# A nanobody against a periplasmic or secreted lipoprotein

Our target was a periplasmic or secreted lipoprotein, or possibly one domain of it: MSELPPIAGRQVVKALGKIGYELDRQRGSHIILRQKAYPYRRITIPDHREVAKGTLRSIIRQAGLTMAEFKTLL

The starting nanobody, numbered sequentially rather than by an antibody scheme, was: EVQLVESGGGLVQPGGSLRLSCAASGFTIAYFYMSWVRQAPGKGLEWIGRISTSGSTKYNPSLKSLVTISRDNSKNTLYLQMNSLRAEDTATYYCARAVSDKAPMKKWGQGTTVTVSS

The predicted pose of the binder on its target:
């Protein structure tokens, strides 16, 4: 499986915005997103130039997405 | 977590009508493109149609006059209305989720079987 290119936290925020996540607040280097509708998830995104791959996979899973779906939202 | 569960299948006489349901859990259907797809015994997958995030529908031209896709966002449920059923409509019917109009459908239900027989 091909590796993803480096992905910034802001790119993740933009991708999740397409499926109903919005900025709740930022606390230091952490962006907190809130889902506007059921199931109202909250997801924390590191505001880094490159999000670690393990953290990215965790975020994608928490968002209820497959990796393939997430790639489509980029 | 994320699940799609189809229901409403069964035995129906030719000329009959049937409404299938697809209950979604773990996500809100209004933020996704939702499709119906069927597979007749021994055949490949046949796309029926989809409903967009805005609620607009698109159908397989060969089925357009026989089917209607709708959703009820308050119940997080997708529907397929089928009319004037014939034996060739015998199939397992699936609902599926995609993140955009041309994106691959990566989350599917288990299917509900419709048998059209006299």

All the structures and binding effects here were computed, and only experiments could confirm them.

## CDR3 and the target helix around Glu69

We began with Lys102Tyr in the binder's CDR3, and the modelled interaction got much weaker. The lysine had no steady contact with the target, and the variant could not be placed reliably, so the contacts did not explain the loss.

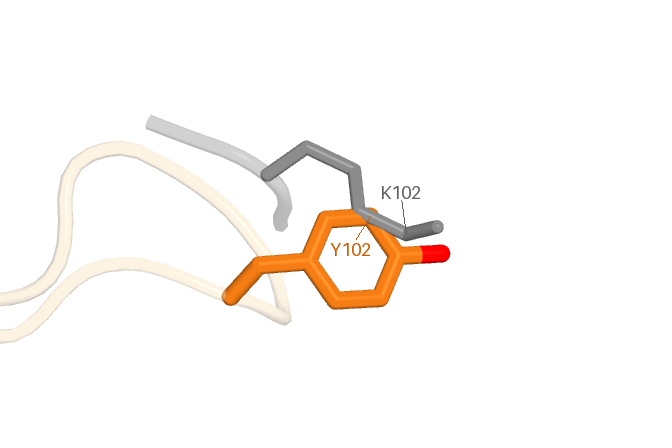
Lys102Tyr is overlaid on the earlier pose, with the old side chain gray and the new one orange; target residues, blue in other close-ups, are too distant to appear. Each close-up shows one of several predicted models, with close polar atoms joined by dashes; a bond that most other predictions lack is treated as absent in the text.

In step two, Phe27Leu+Val99Thr, predicted affinity decreased. Val99 had packed against the target's Glu69, Thr72 and Leu73, while Phe27 had grazed its Tyr38 and Pro39. No dependable pose emerged. Threonine swaps one of valine's methyl groups for a hydroxyl, which may have suited that patch poorly, though either mutation could have been responsible.

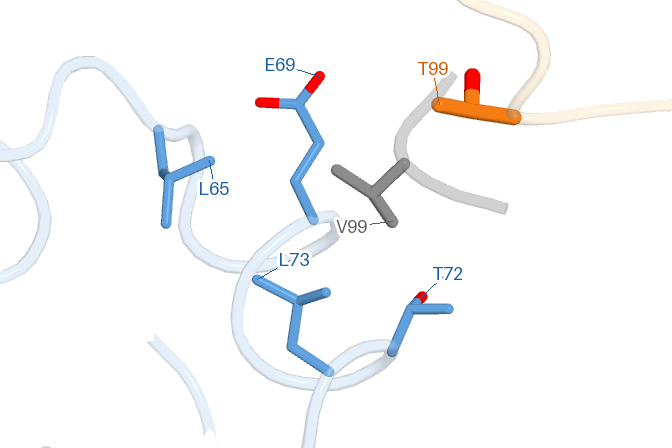
Val99Thr is overlaid on the earlier pose beside target Leu65, Glu69, Thr72 and Leu73.

Step three, Tyr31Leu+Ala98Ser+Lys106Ser+Lys107Tyr, left predicted affinity about the same. Leu31 only brushed the target's Ile19 and Gly20, where tyrosine had packed, while Phe32 lost target Leu65 and Val99 lost target Thr72. Against that, Ser106 hydrogen-bonded to target Glu69, Ser98 just reached it, and Tyr107 kept the contact with target Thr66. Gains and losses may have cancelled, and the starting design remained our template.

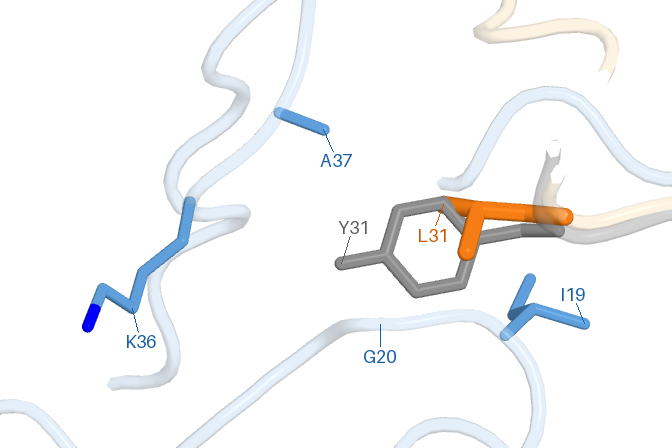
Tyr31Leu is shown with target Ile19, Gly20, Lys36 and Ala37.

Next came Lys106Thr alone, and the modelled interface improved. Lysine had lain against the target's Ala68 and Glu69, whereas threonine made a hydrogen bond to Thr66 in the adjoining loop. That bond, from a short side chain with little flexibility to lose, plausibly supplied the gain. This variant became the template.

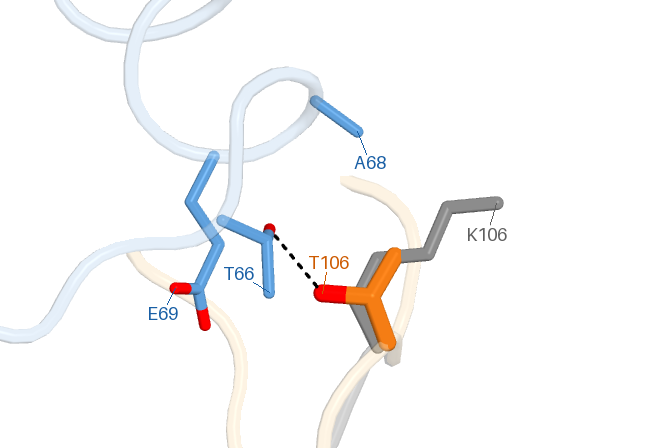
Lys106Thr is shown with target Thr66, Ala68 and Glu69.

## Binder Arg97 and the contacts on either side

With Gly26Ala+Phe27Glu+Arg97Gly+Thr106Tyr, step five was far inferior by the score. Arg97 had formed a salt bridge with target Glu69 and a hydrogen bond to the backbone of target Gly64, and glycine has no side chain to do either. Thr106 also gave up the hydroxyl that had bonded to target Thr66. With two CDR1 mutations besides, and no trustworthy pose, we could not divide the blame.

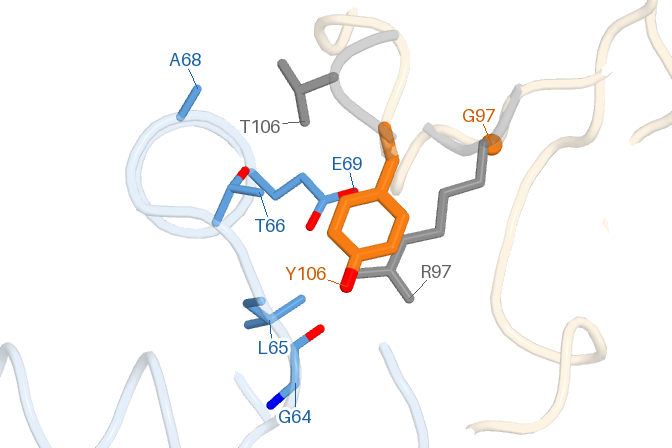
Thr106Tyr and Arg97Gly are overlaid on the earlier pose near target Gly64, Thr66 and Glu69.

Step six was Thr28Ala+Arg97Glu, and predicted affinity decreased sharply. Thr28 had rested on target Ala37 and hydrogen-bonded to the backbone of target Tyr38. The new pose was uncertain, but alanine lacks threonine's hydroxyl, and glutamate at 97 would probably repel Glu69, the arginine's former partner.

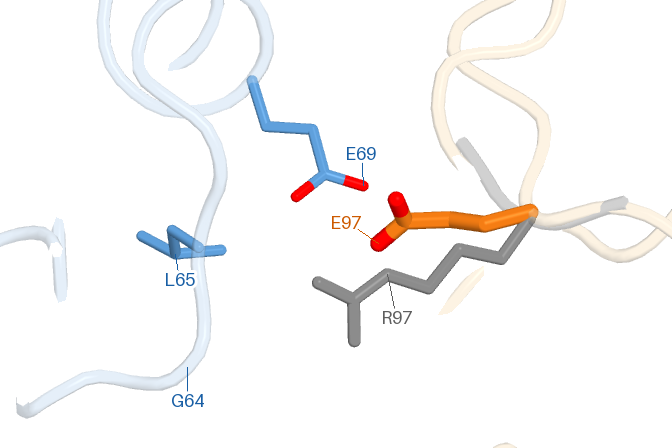
Arg97Glu is overlaid on the earlier pose beside target Gly64, Leu65 and Glu69.

In step seven, Tyr31Phe+Asp101Glu+Thr106Val+Lys107Tyr, the modelled interface deteriorated badly. Two hydroxyls disappeared: one from Tyr31, which had packed against target Ile19, Gly20 and Lys36, and one from Thr106, the partner of target Thr66. Asp101 and Lys107 had made little or no contact. The variant found no clear placement, and the cause stayed unresolved.

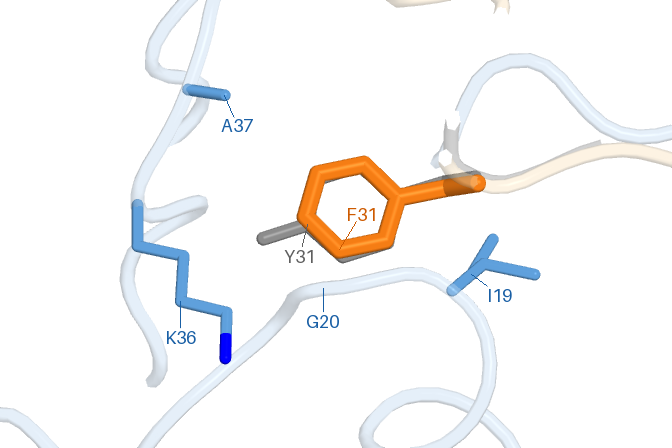
Tyr31Phe is shown with target Ile19, Gly20, Lys36 and Ala37.

Phe27Val+Val99Arg, step eight, made the modelled interaction much weaker. Val99 had sat against target Glu69 and Leu73. You might expect arginine to pair with that glutamate, but no convincing pose appeared. Perhaps it was too long for the site, or perhaps Phe27, despite touching the target so lightly, had supported the shape of CDR1.

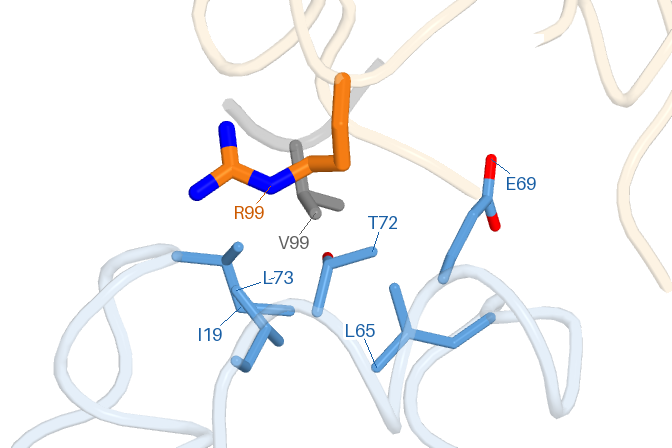
Val99Arg is shown among target Ile19, Leu65, Glu69, Thr72 and Leu73.

Step nine was a single mutation, Tyr31Asp, and predicted affinity decreased steeply. The tyrosine had covered target Ile19, Gly20 and Lys36, and with aspartate the binder's position became uncertain. A small, charged side chain was probably a poor replacement for a broad ring against isoleucine and glycine, even with a lysine nearby.

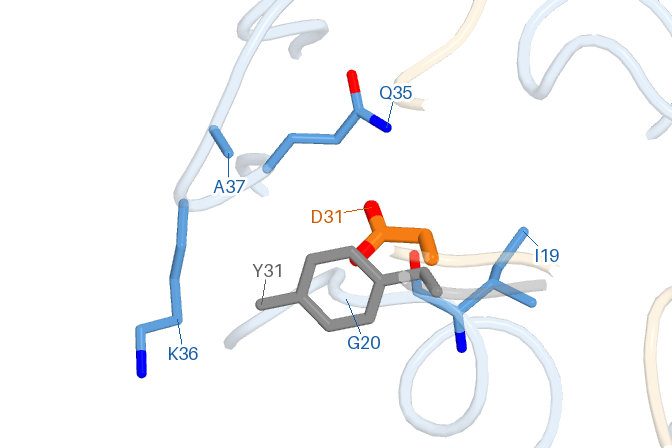
Tyr31Asp is shown with target Ile19, Gly20, Gln35, Lys36 and Ala37.

Ala103Gly followed and was inferior by the score. Alanine had packed against target Thr72, which glycine hardly reached. In this template, the missing methyl group or a looser CDR3 could have accounted for the loss. We still carried only Lys106Thr forward.

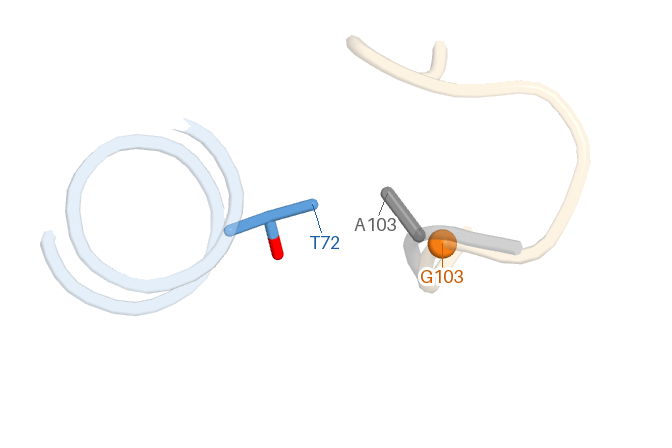
Ala103Gly is shown beside target Thr72.

## CDR1 and the target loop around Tyr38

With Thr28Leu+Thr106Ile, step eleven, the modelled interaction got stronger. Leu28 packed against target Gln35 and Ala37 but gave up the hydrogen bonds to Tyr38. Ile106 lost the bond to target Thr66 and only skimmed the surface. Elsewhere, Gly26, Tyr31 and Ala103 lost their contacts with target Tyr38, Lys36 and Thr72, respectively. Leucine's larger nonpolar surface may have helped, but the contacts explained this gain poorly. Both mutations entered the template.

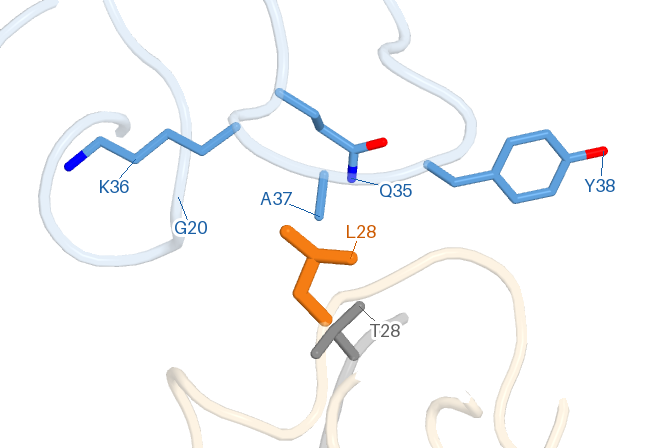
Thr28Leu is shown with target Gln35, Lys36, Ala37 and Tyr38.

Step twelve combined Gly26Met+Leu28Thr+Ala103Gly+Ile106Lys, and predicted affinity increased. Met26 kept glycine's backbone hydrogen bond to target Arg41, regained the one to Tyr38, and added packing against Pro39. Thr28 again bonded to the backbone of target Tyr38. In CDR3, Lys106 settled against target Thr66 and Ala68, and Lys107 recovered its packing on Thr66, while position 103 had no steady contact before or after. Methionine against a proline ring was a plausible nonpolar gain, though this step alone could not assign credit. The variant became the template.

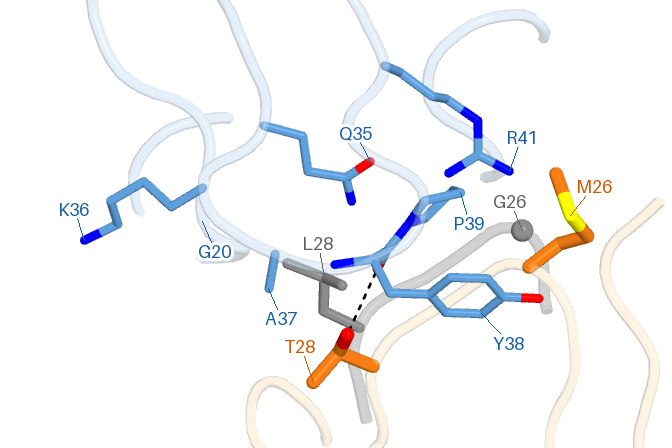
Leu28Thr and Gly26Met are shown with target Ala37, Tyr38, Pro39 and Arg41.

Then came Met26Gly+Tyr31Phe+Val99Leu+Lys106His, and the modelled interface deteriorated greatly. All four original residues had packed against the target: Met26 on Pro39, Tyr31 on Ile19 and Gly20, Val99 on the Glu69 helix, and Lys106 on Thr66 and Ala68. Without a reliable pose, we could not tell which disturbance mattered.

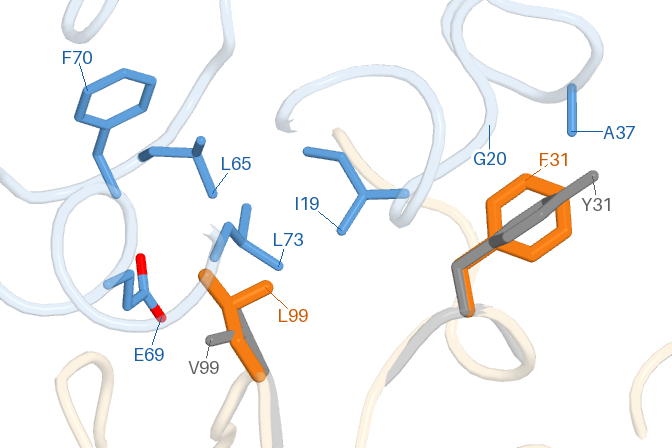
Val99Leu and Tyr31Phe are overlaid on the earlier pose near target Ile19, Gly20, Glu69 and Leu73.

Step fourteen made just two of those mutations, Met26Gly+Tyr31Phe, and was far inferior to the template by the score. Again the binder had no well-defined placement. Changing the side chains that met target Pro39, Ile19 and Gly20 was therefore enough, with CDR3 untouched.

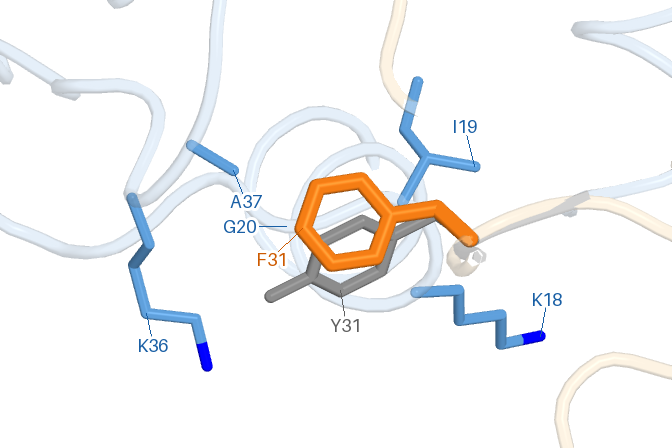
Tyr31Phe is overlaid on the earlier pose beside target Ile19, Gly20, Lys36 and Ala37.

For Met26Gly alone, step fifteen, the modelled interaction got much weaker. This isolated the methionine's importance in the template. Glycine could in principle still make backbone bonds to target Tyr38 and Arg41, as it had in the starting design, but no secure pose emerged. Methionine probably contributed by covering Pro39, by steadying the binder's backbone, or both.

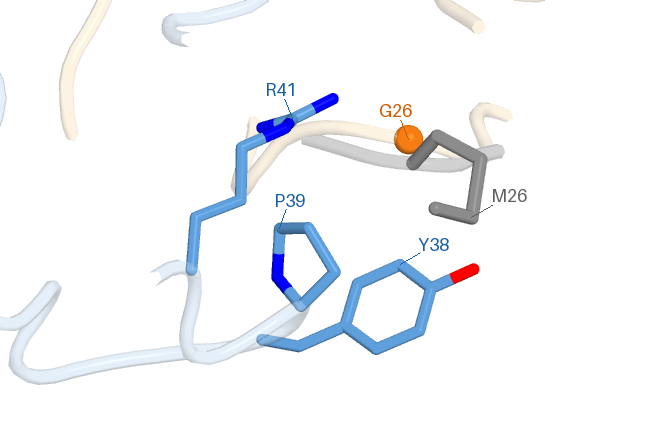
Met26Gly is overlaid on the earlier pose beside target Tyr38, Pro39 and Arg41.

## Binder Tyr31 and the CDR3 edge at Pro104

Step sixteen, Tyr31Phe+Pro104Gly, brought a large decrease in predicted affinity. Phe31 still packed against target Ile19 and Gly20, and even added Lys36 and Ala37. Gly104 lost proline's light touch on target Ala68 and Thr72, and Lys106 and Lys107 both left target Thr66, with Lys106 picking up Glu69. A more flexible CDR3 was one possible cause, but so was the missing tyrosine hydroxyl.

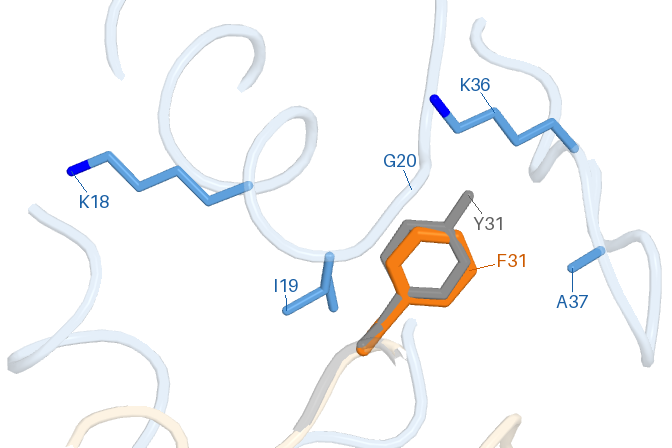
Tyr31Phe is shown with target Lys18, Ile19, Gly20, Lys36 and Ala37.

With Tyr31Leu+Arg97His+Val99Glu+Pro104His, the modelled interface deteriorated severely. These mutations removed the ring against target Ile19, the arginine paired with target Glu69 and the loop's proline, and put a negative charge where valine had touched that same glutamate. Any of them could have hurt, and the pose was too uncertain to say more.

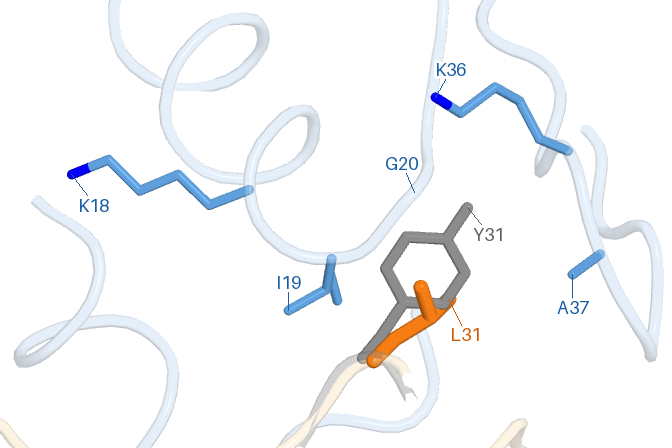
Tyr31Leu is overlaid on the earlier pose beside target Ile19, Gly20, Lys36 and Ala37.

## The interface as a whole

The best design was the template from step twelve: EVQLVESGGGLVQPGGSLRLSCAASMFTIAYFYMSWVRQAPGKGLEWIGRISTSGSTKYNPSLKSLVTISRDNSKNTLYLQMNSLRAEDTATYYCARAVSDKGPMKKWGQGTTVTVSS

It was far superior to the start by the score, and its interface was predicted with confidence. Positions 28 and 106 had returned to their starting residues, leaving Gly26Met+Ala103Gly as the net change.

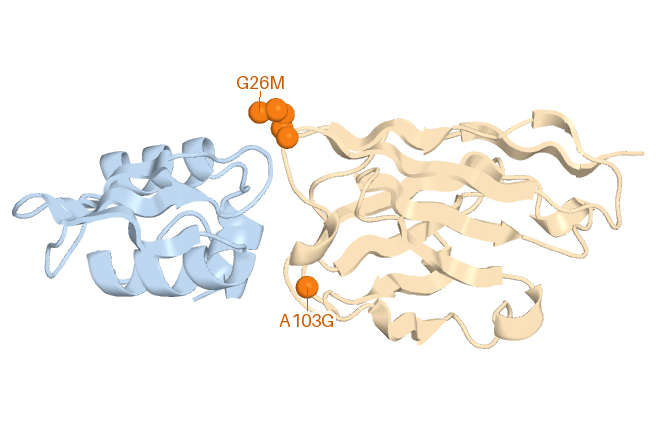
The whole complex is shown with the target pale blue, the binder pale orange, and Gly26Met and Ala103Gly as orange spheres.

So what did this target want? In CDR1, the predictions favored methionine at 26 against target Pro39, with backbone bonds to Tyr38 and Arg41. They favored aromatic rings at 31 and 32 around target Ile19, although Phe32 was never varied and Leu31 was tolerated in one combination. Position 28, beside target Ala37, accepted threonine or leucine.

In CDR3, they favored arginine at 97, reaching target Gly64 and Glu69, and a compact, nonpolar valine at 99 against the helix, though neither was mutated alone. Position 106, near target Thr66, was more permissive, with threonine, isoleucine and lysine each appearing in an improved design. Gly103 had no demonstrated benefit and was unfavorable when introduced alone.

The clearest things to avoid, by these predictions, were aspartate at 31, tyrosine at 102, and a return to glycine at 26. More tentatively, they argued against Tyr31Phe and against replacing Phe27, Arg97, Val99 or Pro104, since every combination containing such a mutation decreased predicted affinity.